Substitutions in a nanobody against a Sphaerochaeta FMN-binding domain-containing protein

The target was an FMN-binding domain-containing protein from Sphaerochaeta.

Target sequence: MIILIIAGQITFKRVQRNLEGLKDLSVVTPPLSSIKDGTYEGGFAMFPVKVKVAATIKEGTISDLQLLEHRSGQGQPAEAILASVLTEQKLDVDTISGATYSSIVILKAIEDAMKKAQ

Starting nanobody sequence: QVQLQESGGGLEQAGDSLRLSCAASGLSISFLTIGWFRQAPGKEREFVAYIRVYDGSTYYTNSVKGRFTISRDNAKNTVYLQMNSLKPEDTAVYYCARVVIYYDDPDNYSADYWGQGTQVTVSS

Here is the predicted structure of the unmutated complex.
Amino acid sequence: MIILIIAGQITFKRVQRNLEGLKDLSVVTPPLSSIKDGTYEGGFAMFPVKVKVAATIKEGTISDLQLLEHRSGQGQPAEAILASVLTEQKLDVDTISGATYSSIVILKAIEDAMKKAQ
Amino acid sequence: QVQLQESGGGLEQAGDSLRLSCAASGLSISFLTIGWFRQAPGKEREFVAYIRVYDGSTYYTNSVKGRFTISRDNAKNTVYLQMNSLKPEDTAVYYCARVVIYYDDPDNYSADYWGQGTQVTVSS
């Protein structure tokens, strides 16, 4: 009992530290004109959240985004950020209220996909 | 991980209609592309149609254009294949899958998370 409580506290503190550090991550939109047309897969994971996406670039625009995997606890509302990226054509978009952590992880996964295409 | 389950297959006569369902669980379909495929006895599995769920855009193989309609219902997390004017040649096991289309080329795709399949039999 006591060992499980201590392990739970250690895990919670680790998750809390990871979540706070993730908010300081920068998300950079690669110049869309520099990305070749195609579909590129990207991912980003920071315990406990994991995301995988596919991004399609056509003629200097993000023409499609697919959310291939989203492991999260309470972060499902952040999935709406994909619509913001498609509308605004940049990764520097407002995060989803109440789901900032998953929003950033999703944006980092898209960034990863786009960087693979440079 | 998304899981897909087909339903709605059956025995029909030529000229009849039938609607197949592809129910998804484990992930919202809202930002997926879902496709229907079929495999006739003794033949390789072939592409039938896909839908990009976010914007509803669709693509069909030539042999089903004008007869089949793929659609989505985000609230039910389900994709449908409405099959009208059925022909004996449509007899197959129908599968749905998650699809990624490369370079906007419908012949250049990957597909995974295949469902179990549903049998459609069309007699003359």

All structures and binding effects described here were predicted by computation, not measured.

The first candidate had leucine in place of binder Arg52 and tryptophan in place of Tyr103, numbering sequentially along the chain. Owing to these substitutions, the complex was predicted to weaken greatly. Arg52 had formed a salt bridge with target Asp64, and Tyr103 had rested against target Gly38. No reliable pose emerged, but leucine cannot pair with a charge, which may have contributed.

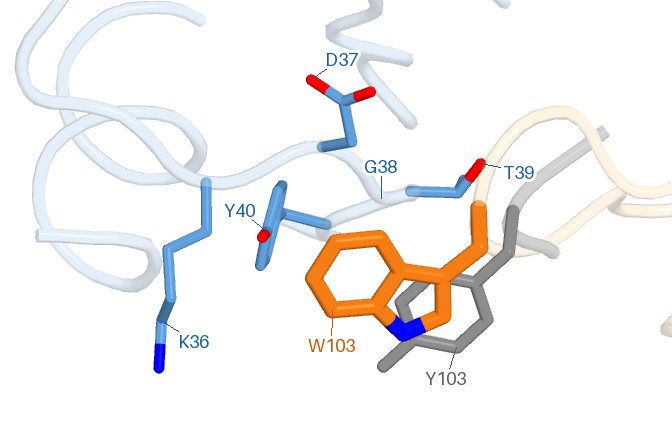
Tryptophan in place of binder Tyr103, overlaid on the earlier pose, with the old side chain gray, the new one orange and target residues, including Gly38, blue. The close-ups each come from a single predicted structure, whose polar contacts are dashed; the text follows the consensus of the predictions, so the two can differ.

With leucine in place of Phe31 and tyrosine in place of Arg98, predicted binding weakened sharply. Phe31 had touched Leu82 and Ala83 on a target helix, while Arg98 had hydrogen-bonded to the backbone of target Leu68. The new placement was uncertain, and either substitution could have been responsible.

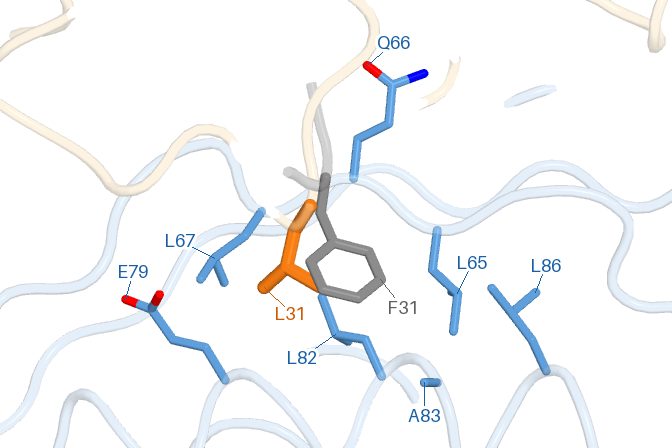
Leucine in place of binder Phe31, with target Leu67, Leu82 and Ala83.

The form with lysine in place of Tyr102 and aspartate in place of Tyr103 was predicted to grip the target more tightly. Lys102 only grazed target Thr39, where tyrosine had packed, but Asp103 traded the contact with target Gly38 for backbone-involving hydrogen bonds with Thr39. Those bonds may have outweighed the lost packing. This candidate became the running best.

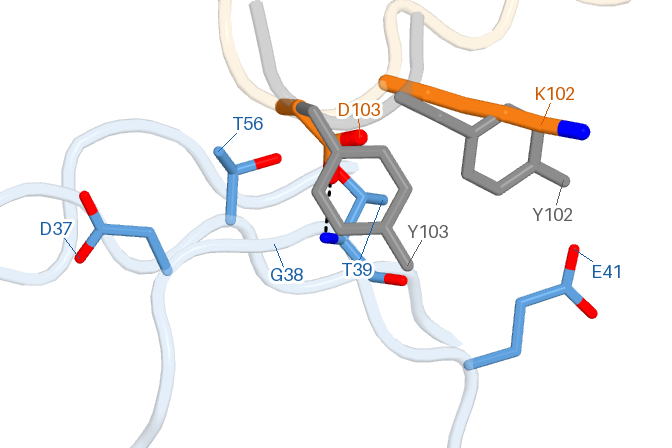
Lysine and aspartate in place of binder Tyr102 and Tyr103, with target Gly38 and Thr39.

Owing to glycine in place of Phe31, asparagine in place of Arg52, arginine in place of Tyr54 and isoleucine in place of Val100, the modelled complex weakened greatly. It had no dependable pose. Removing two rings from the target helix, along with the charge facing target Asp64, plausibly cost too much.

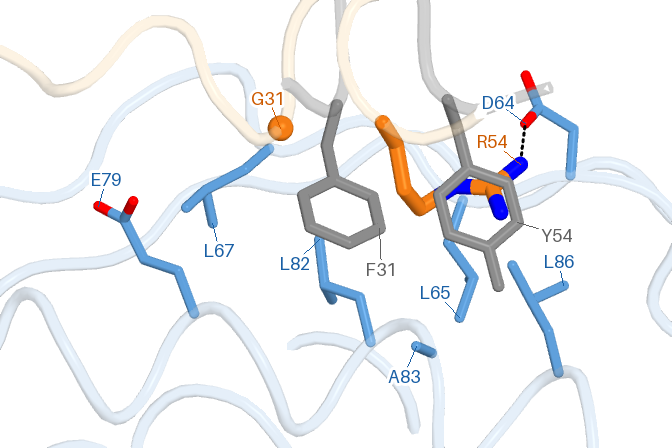
Glycine and arginine in place of binder Phe31 and Tyr54, with target Leu82, Ala83 and Leu86.

With threonine in place of Ser28 and aspartate in place of Tyr54, predicted binding fell steeply. Ser28 had only brushed target Glu79, whereas Tyr54 had covered target Ala83 and Leu86. A short, charged side chain probably suited that nonpolar patch poorly, though the new contacts were unresolved.

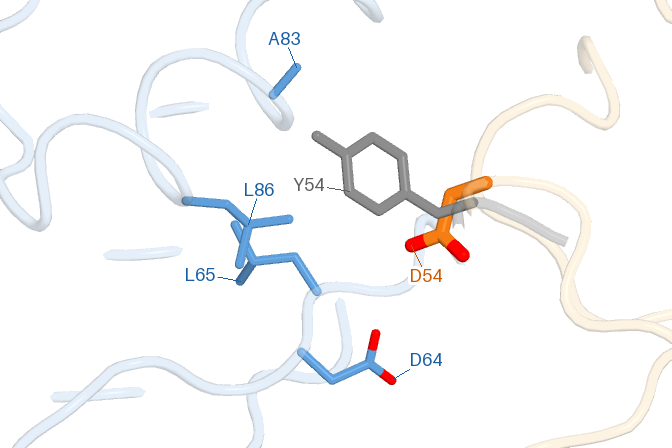
Aspartate in place of binder Tyr54, with target Asp64, Ala83 and Leu86.

The form with tyrosine in place of Leu27 and leucine in place of Phe31 was expected to grip far less tightly. Leu27 had lain against target Leu67, and the candidate could not be placed reliably. Leucine at 31 had now featured in two setbacks, although never alone.

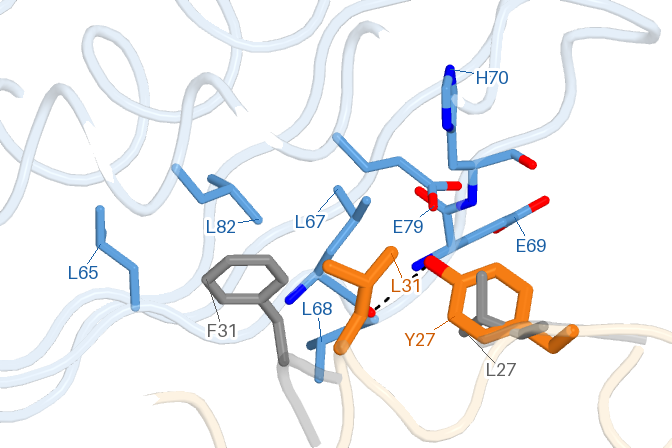
Tyrosine and leucine in place of binder Leu27 and Phe31, with target Leu67 and Leu82.

Owing to tryptophan in place of Phe31 and valine in place of Thr33, both in CDR1, the complex was predicted to strengthen. Trp31 kept the backbone hydrogen bond to target Leu67 and extended its packing beyond target Leu82 and Ala83 to Leu67 and Leu86. Val33 pressed against target Gln66, which threonine had scarcely reached in the running best. Fuller packing likely helped, and both substitutions were carried forward.

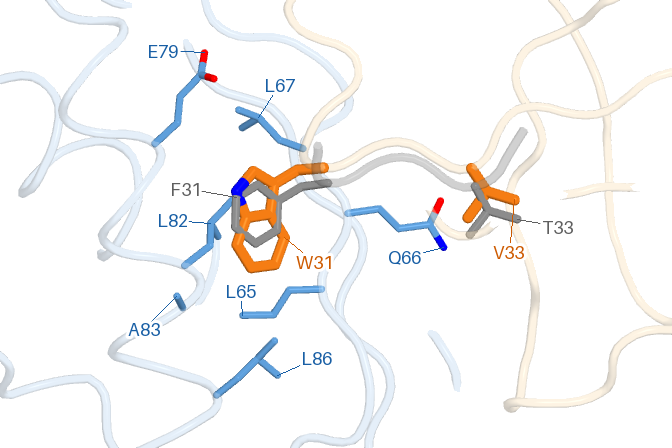
Tryptophan and valine in place of binder Phe31 and Thr33, with target Gln66, Leu67 and Leu86.

With aspartate in place of Ser28 and tryptophan in place of Tyr54, computed binding weakened greatly. In the running best, Tyr54 had touched target Leu86 and hydrogen-bonded to target Asp64. Tryptophan is bulkier and lacks the hydroxyl, while aspartate might have repelled target Glu79. No trustworthy pose was available to separate these explanations.

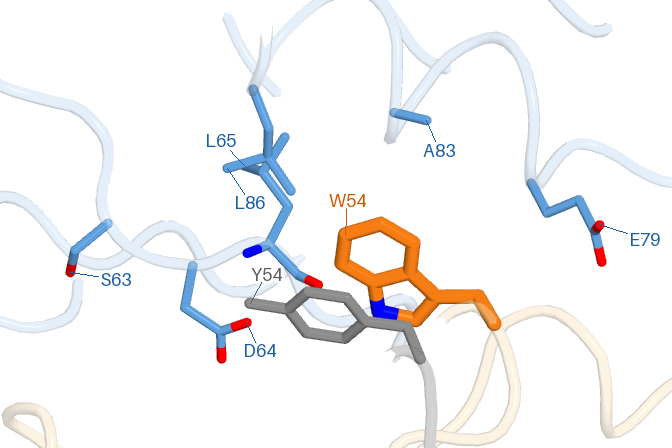
Tryptophan in place of binder Tyr54, with target Asp64 and Leu86.

The form with lysine in place of Arg52 and glutamine in place of Asp104 was predicted to grip less tightly. Lys52 kept the positive charge yet lost the salt bridge to target Asp64, suggesting that arginine's reach and shape mattered. Gln104 packed against target Thr56 instead of Lys58 and added a bond to the backbone of target Ser63, apparently without compensating.

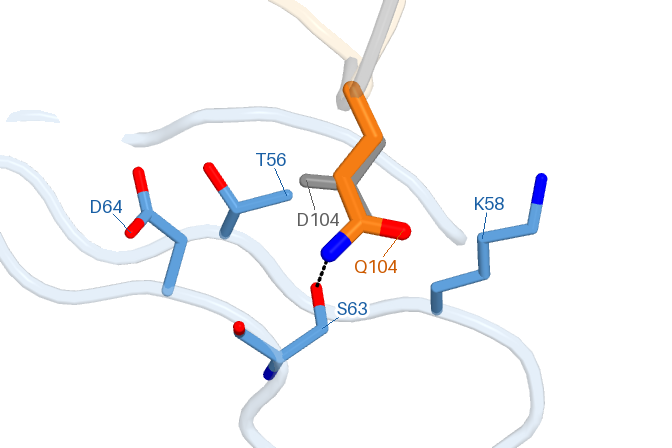
Glutamine in place of binder Asp104, with target Thr56, Lys58 and Ser63.

Owing to serine in place of both Leu32 and Asp55, isoleucine in place of Val100 and tyrosine in place of Lys102, the modelled complex strengthened. The larger Ile100 packed against target Glu41 and Leu68, where valine had made only glancing contacts. The restored Tyr102 lay against target Thr39 and hydrogen-bonded to Glu41. Position 32 stayed marginal, and 55 still had no steady partner.

The pose also shifted. Trp31 reached target Leu65, and the backbones of Val99 and Ile101 bonded to target Gln66 and Thr39, respectively, while Asp103 and Asp104 lost their hydrogen bonds to target Thr39 and Ser63. CDR3 may have fitted the target's strands better, though no single substitution could be credited. All four entered the running best.

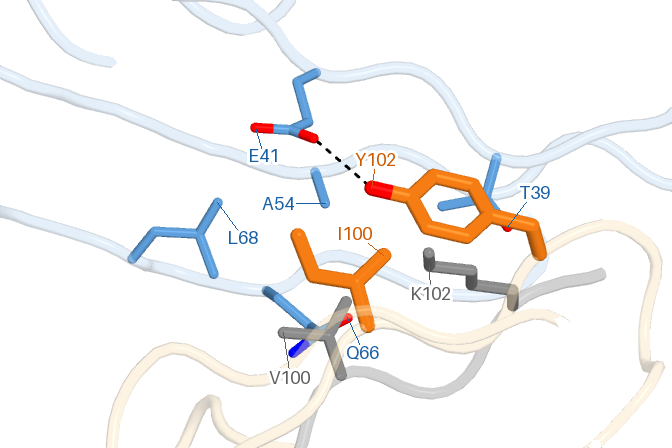
Isoleucine and tyrosine in place of binder Val100 and Lys102, with target Thr39, Glu41 and Leu68.

With asparagine in place of Ser32 and glutamate in place of Arg52, predicted binding dropped sharply. The binder shifted, with Glu52 pairing with target Arg14 and Asn32 grazing target Phe44. Packing by Trp31, Val33 and Tyr54 on target Leu65, Gln66 and Leu86, respectively, was lost. Reversing the charge opposite target Asp64 probably encouraged the move.

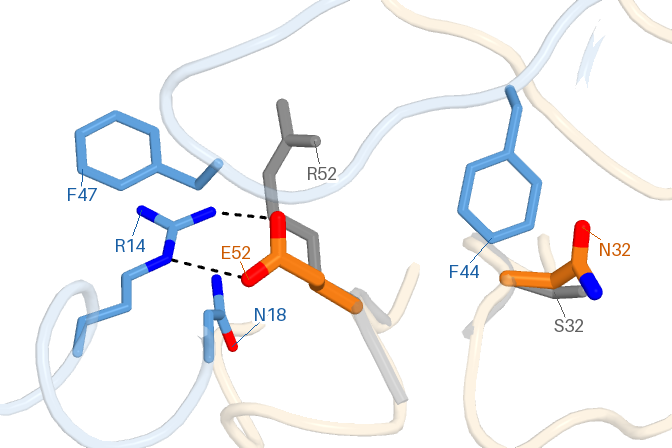
Asparagine and glutamate in place of binder Ser32 and Arg52, with target Arg14 and Phe44 and the old binder overlaid on the new pose.

The form with proline in place of Ser28, leucine in place of Trp31, threonine in place of Val33 and arginine in place of Ile100 was expected to grip far less tightly. Ser28 had lacked a steady contact, but the other three had all packed against the target. Smaller or more polar replacements plausibly undid that fit, although the pose was uncertain.

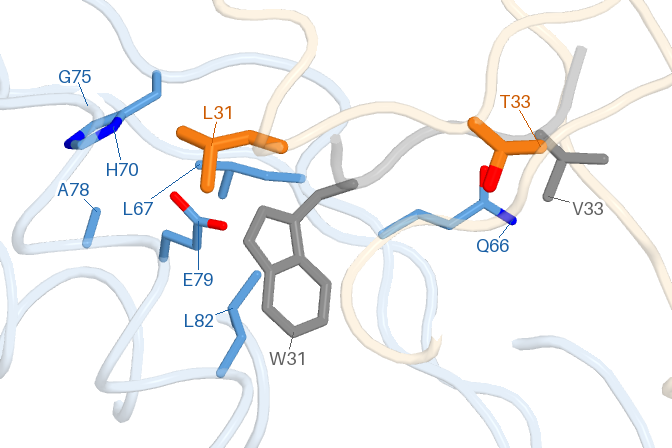
Leucine and threonine in place of binder Trp31 and Val33, with target Gln66, Leu67 and Leu82.

Owing to glycine in place of Ser32, alanine in place of Arg98, leucine in place of Val99 and asparagine in place of Tyr102, the computed complex weakened greatly. No credible placement emerged. Alanine cannot reproduce arginine's bond to the backbone of target Leu68, and asparagine offers no ring to target Thr39, so either could have contributed.

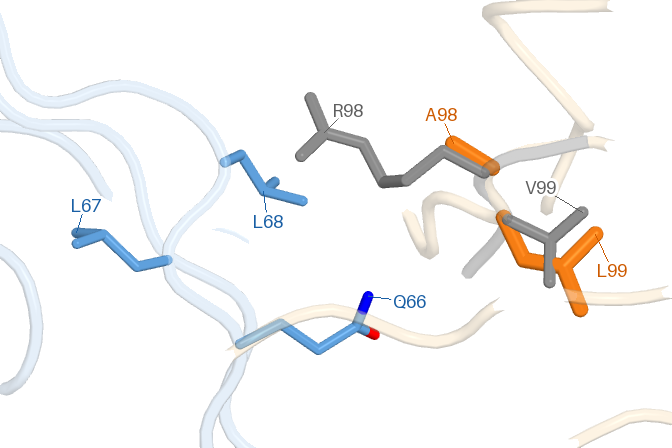
Alanine and leucine in place of binder Arg98 and Val99, overlaid on the earlier pose, with target Gln66 and Leu68.

With leucine in place of Ser32, valine in place of Arg98, glutamine in place of Ile100 and serine in place of Ile101, predicted binding weakened severely. Arg98 and Ile100 had both leaned on target Leu68. Replacing them together may have loosened CDR3, but the new contacts could not be established.

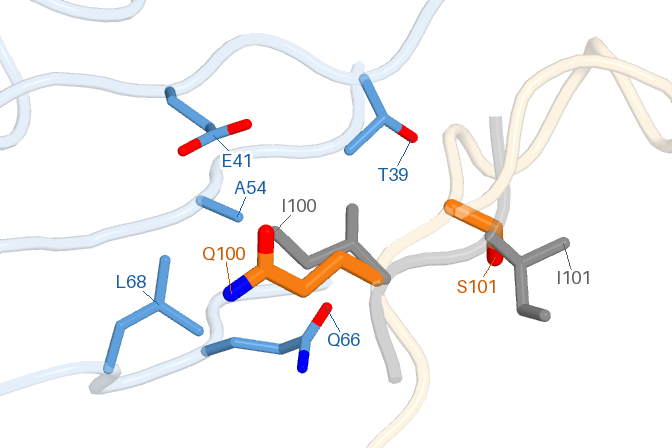
Glutamine and serine in place of binder Ile100 and Ile101, overlaid on the earlier pose, with target Thr39, Glu41 and Leu68.

The form with serine in place of Ile101 and asparagine in place of Tyr102 was predicted to grip much less tightly. In a shifted pose, both merely skimmed target Thr39. The backbone bond from 101 was gone, as were tyrosine's packing and its bond to target Glu41. The larger side chains may have held the loop where its backbone could bond.

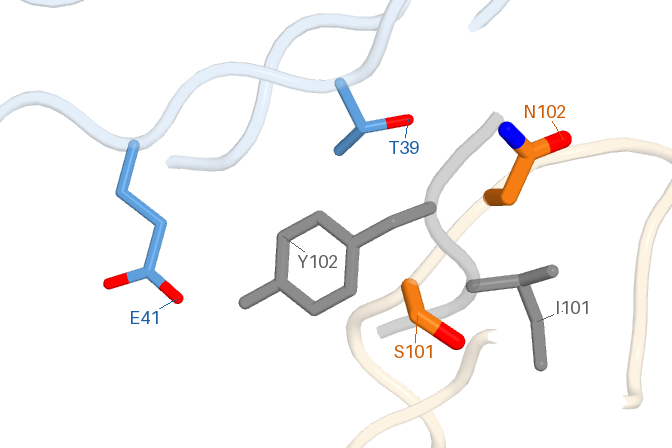
Serine and asparagine in place of binder Ile101 and Tyr102, with target Thr39 and Glu41.

Owing to isoleucine in place of Trp31 and tyrosine in place of Ile100, the modelled complex weakened greatly. Isoleucine probably could not span the leucine-rich patch that tryptophan had covered, and tyrosine may have crowded target Glu41 and Leu68. Without a reliable pose, both ideas remained tentative.

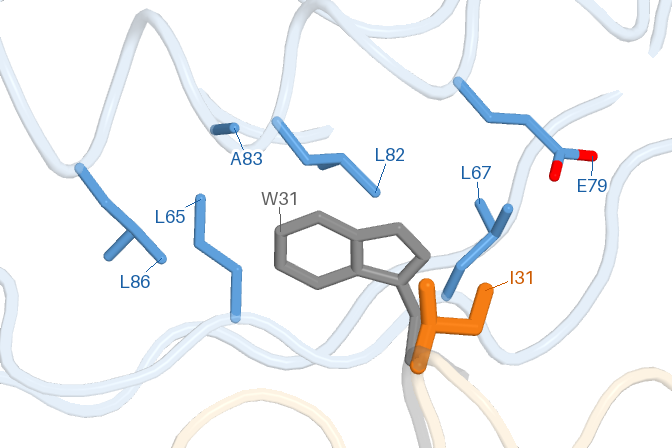
Isoleucine in place of binder Trp31, overlaid on the earlier pose, with target Leu65, Leu67, Leu82 and Leu86.

The best design overall was the tenth candidate, predicted to bind far better than the start, with a confidently modelled interface. It differed from the start by Trp31, Ser32, Val33, Ser55, Ile100 and Asp103.

Final sequence: QVQLQESGGGLEQAGDSLRLSCAASGLSISWSVIGWFRQAPGKEREFVAYIRVYSGSTYYTNSVKGRFTISRDNAKNTVYLQMNSLKPEDTAVYYCARVIIYDDDPDNYSADYWGQGTQVTVSS

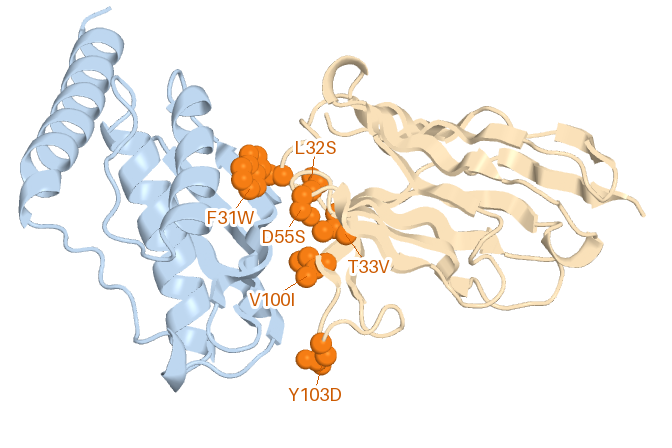
The whole final complex, with the target pale blue, the binder pale orange and side chains that differ from the start as orange spheres.

The predictions favored a large aromatic side chain at binder position 31, covering target Leu65, Leu67, Leu82, Ala83 and Leu86, with binder Tyr54 sharing the helix. Along the target's strands, they favored arginine at binder positions 52 and 98, for target Asp64 and the Leu68 backbone, and branched nonpolar side chains at 33 and 100, for target Gln66 and Leu68. Binder Tyr102 engaged target Thr39 and Glu41, Asp104 paired with target Lys58, and backbone bonds from binder positions 31, 99 and 101 completed the interface.

Because substitutions always came in groups, these preferences remained inferences. The predictions disfavored candidates that shrank binder position 31, replaced Arg52, Tyr54 or Arg98, or put small polar side chains at both 101 and 102.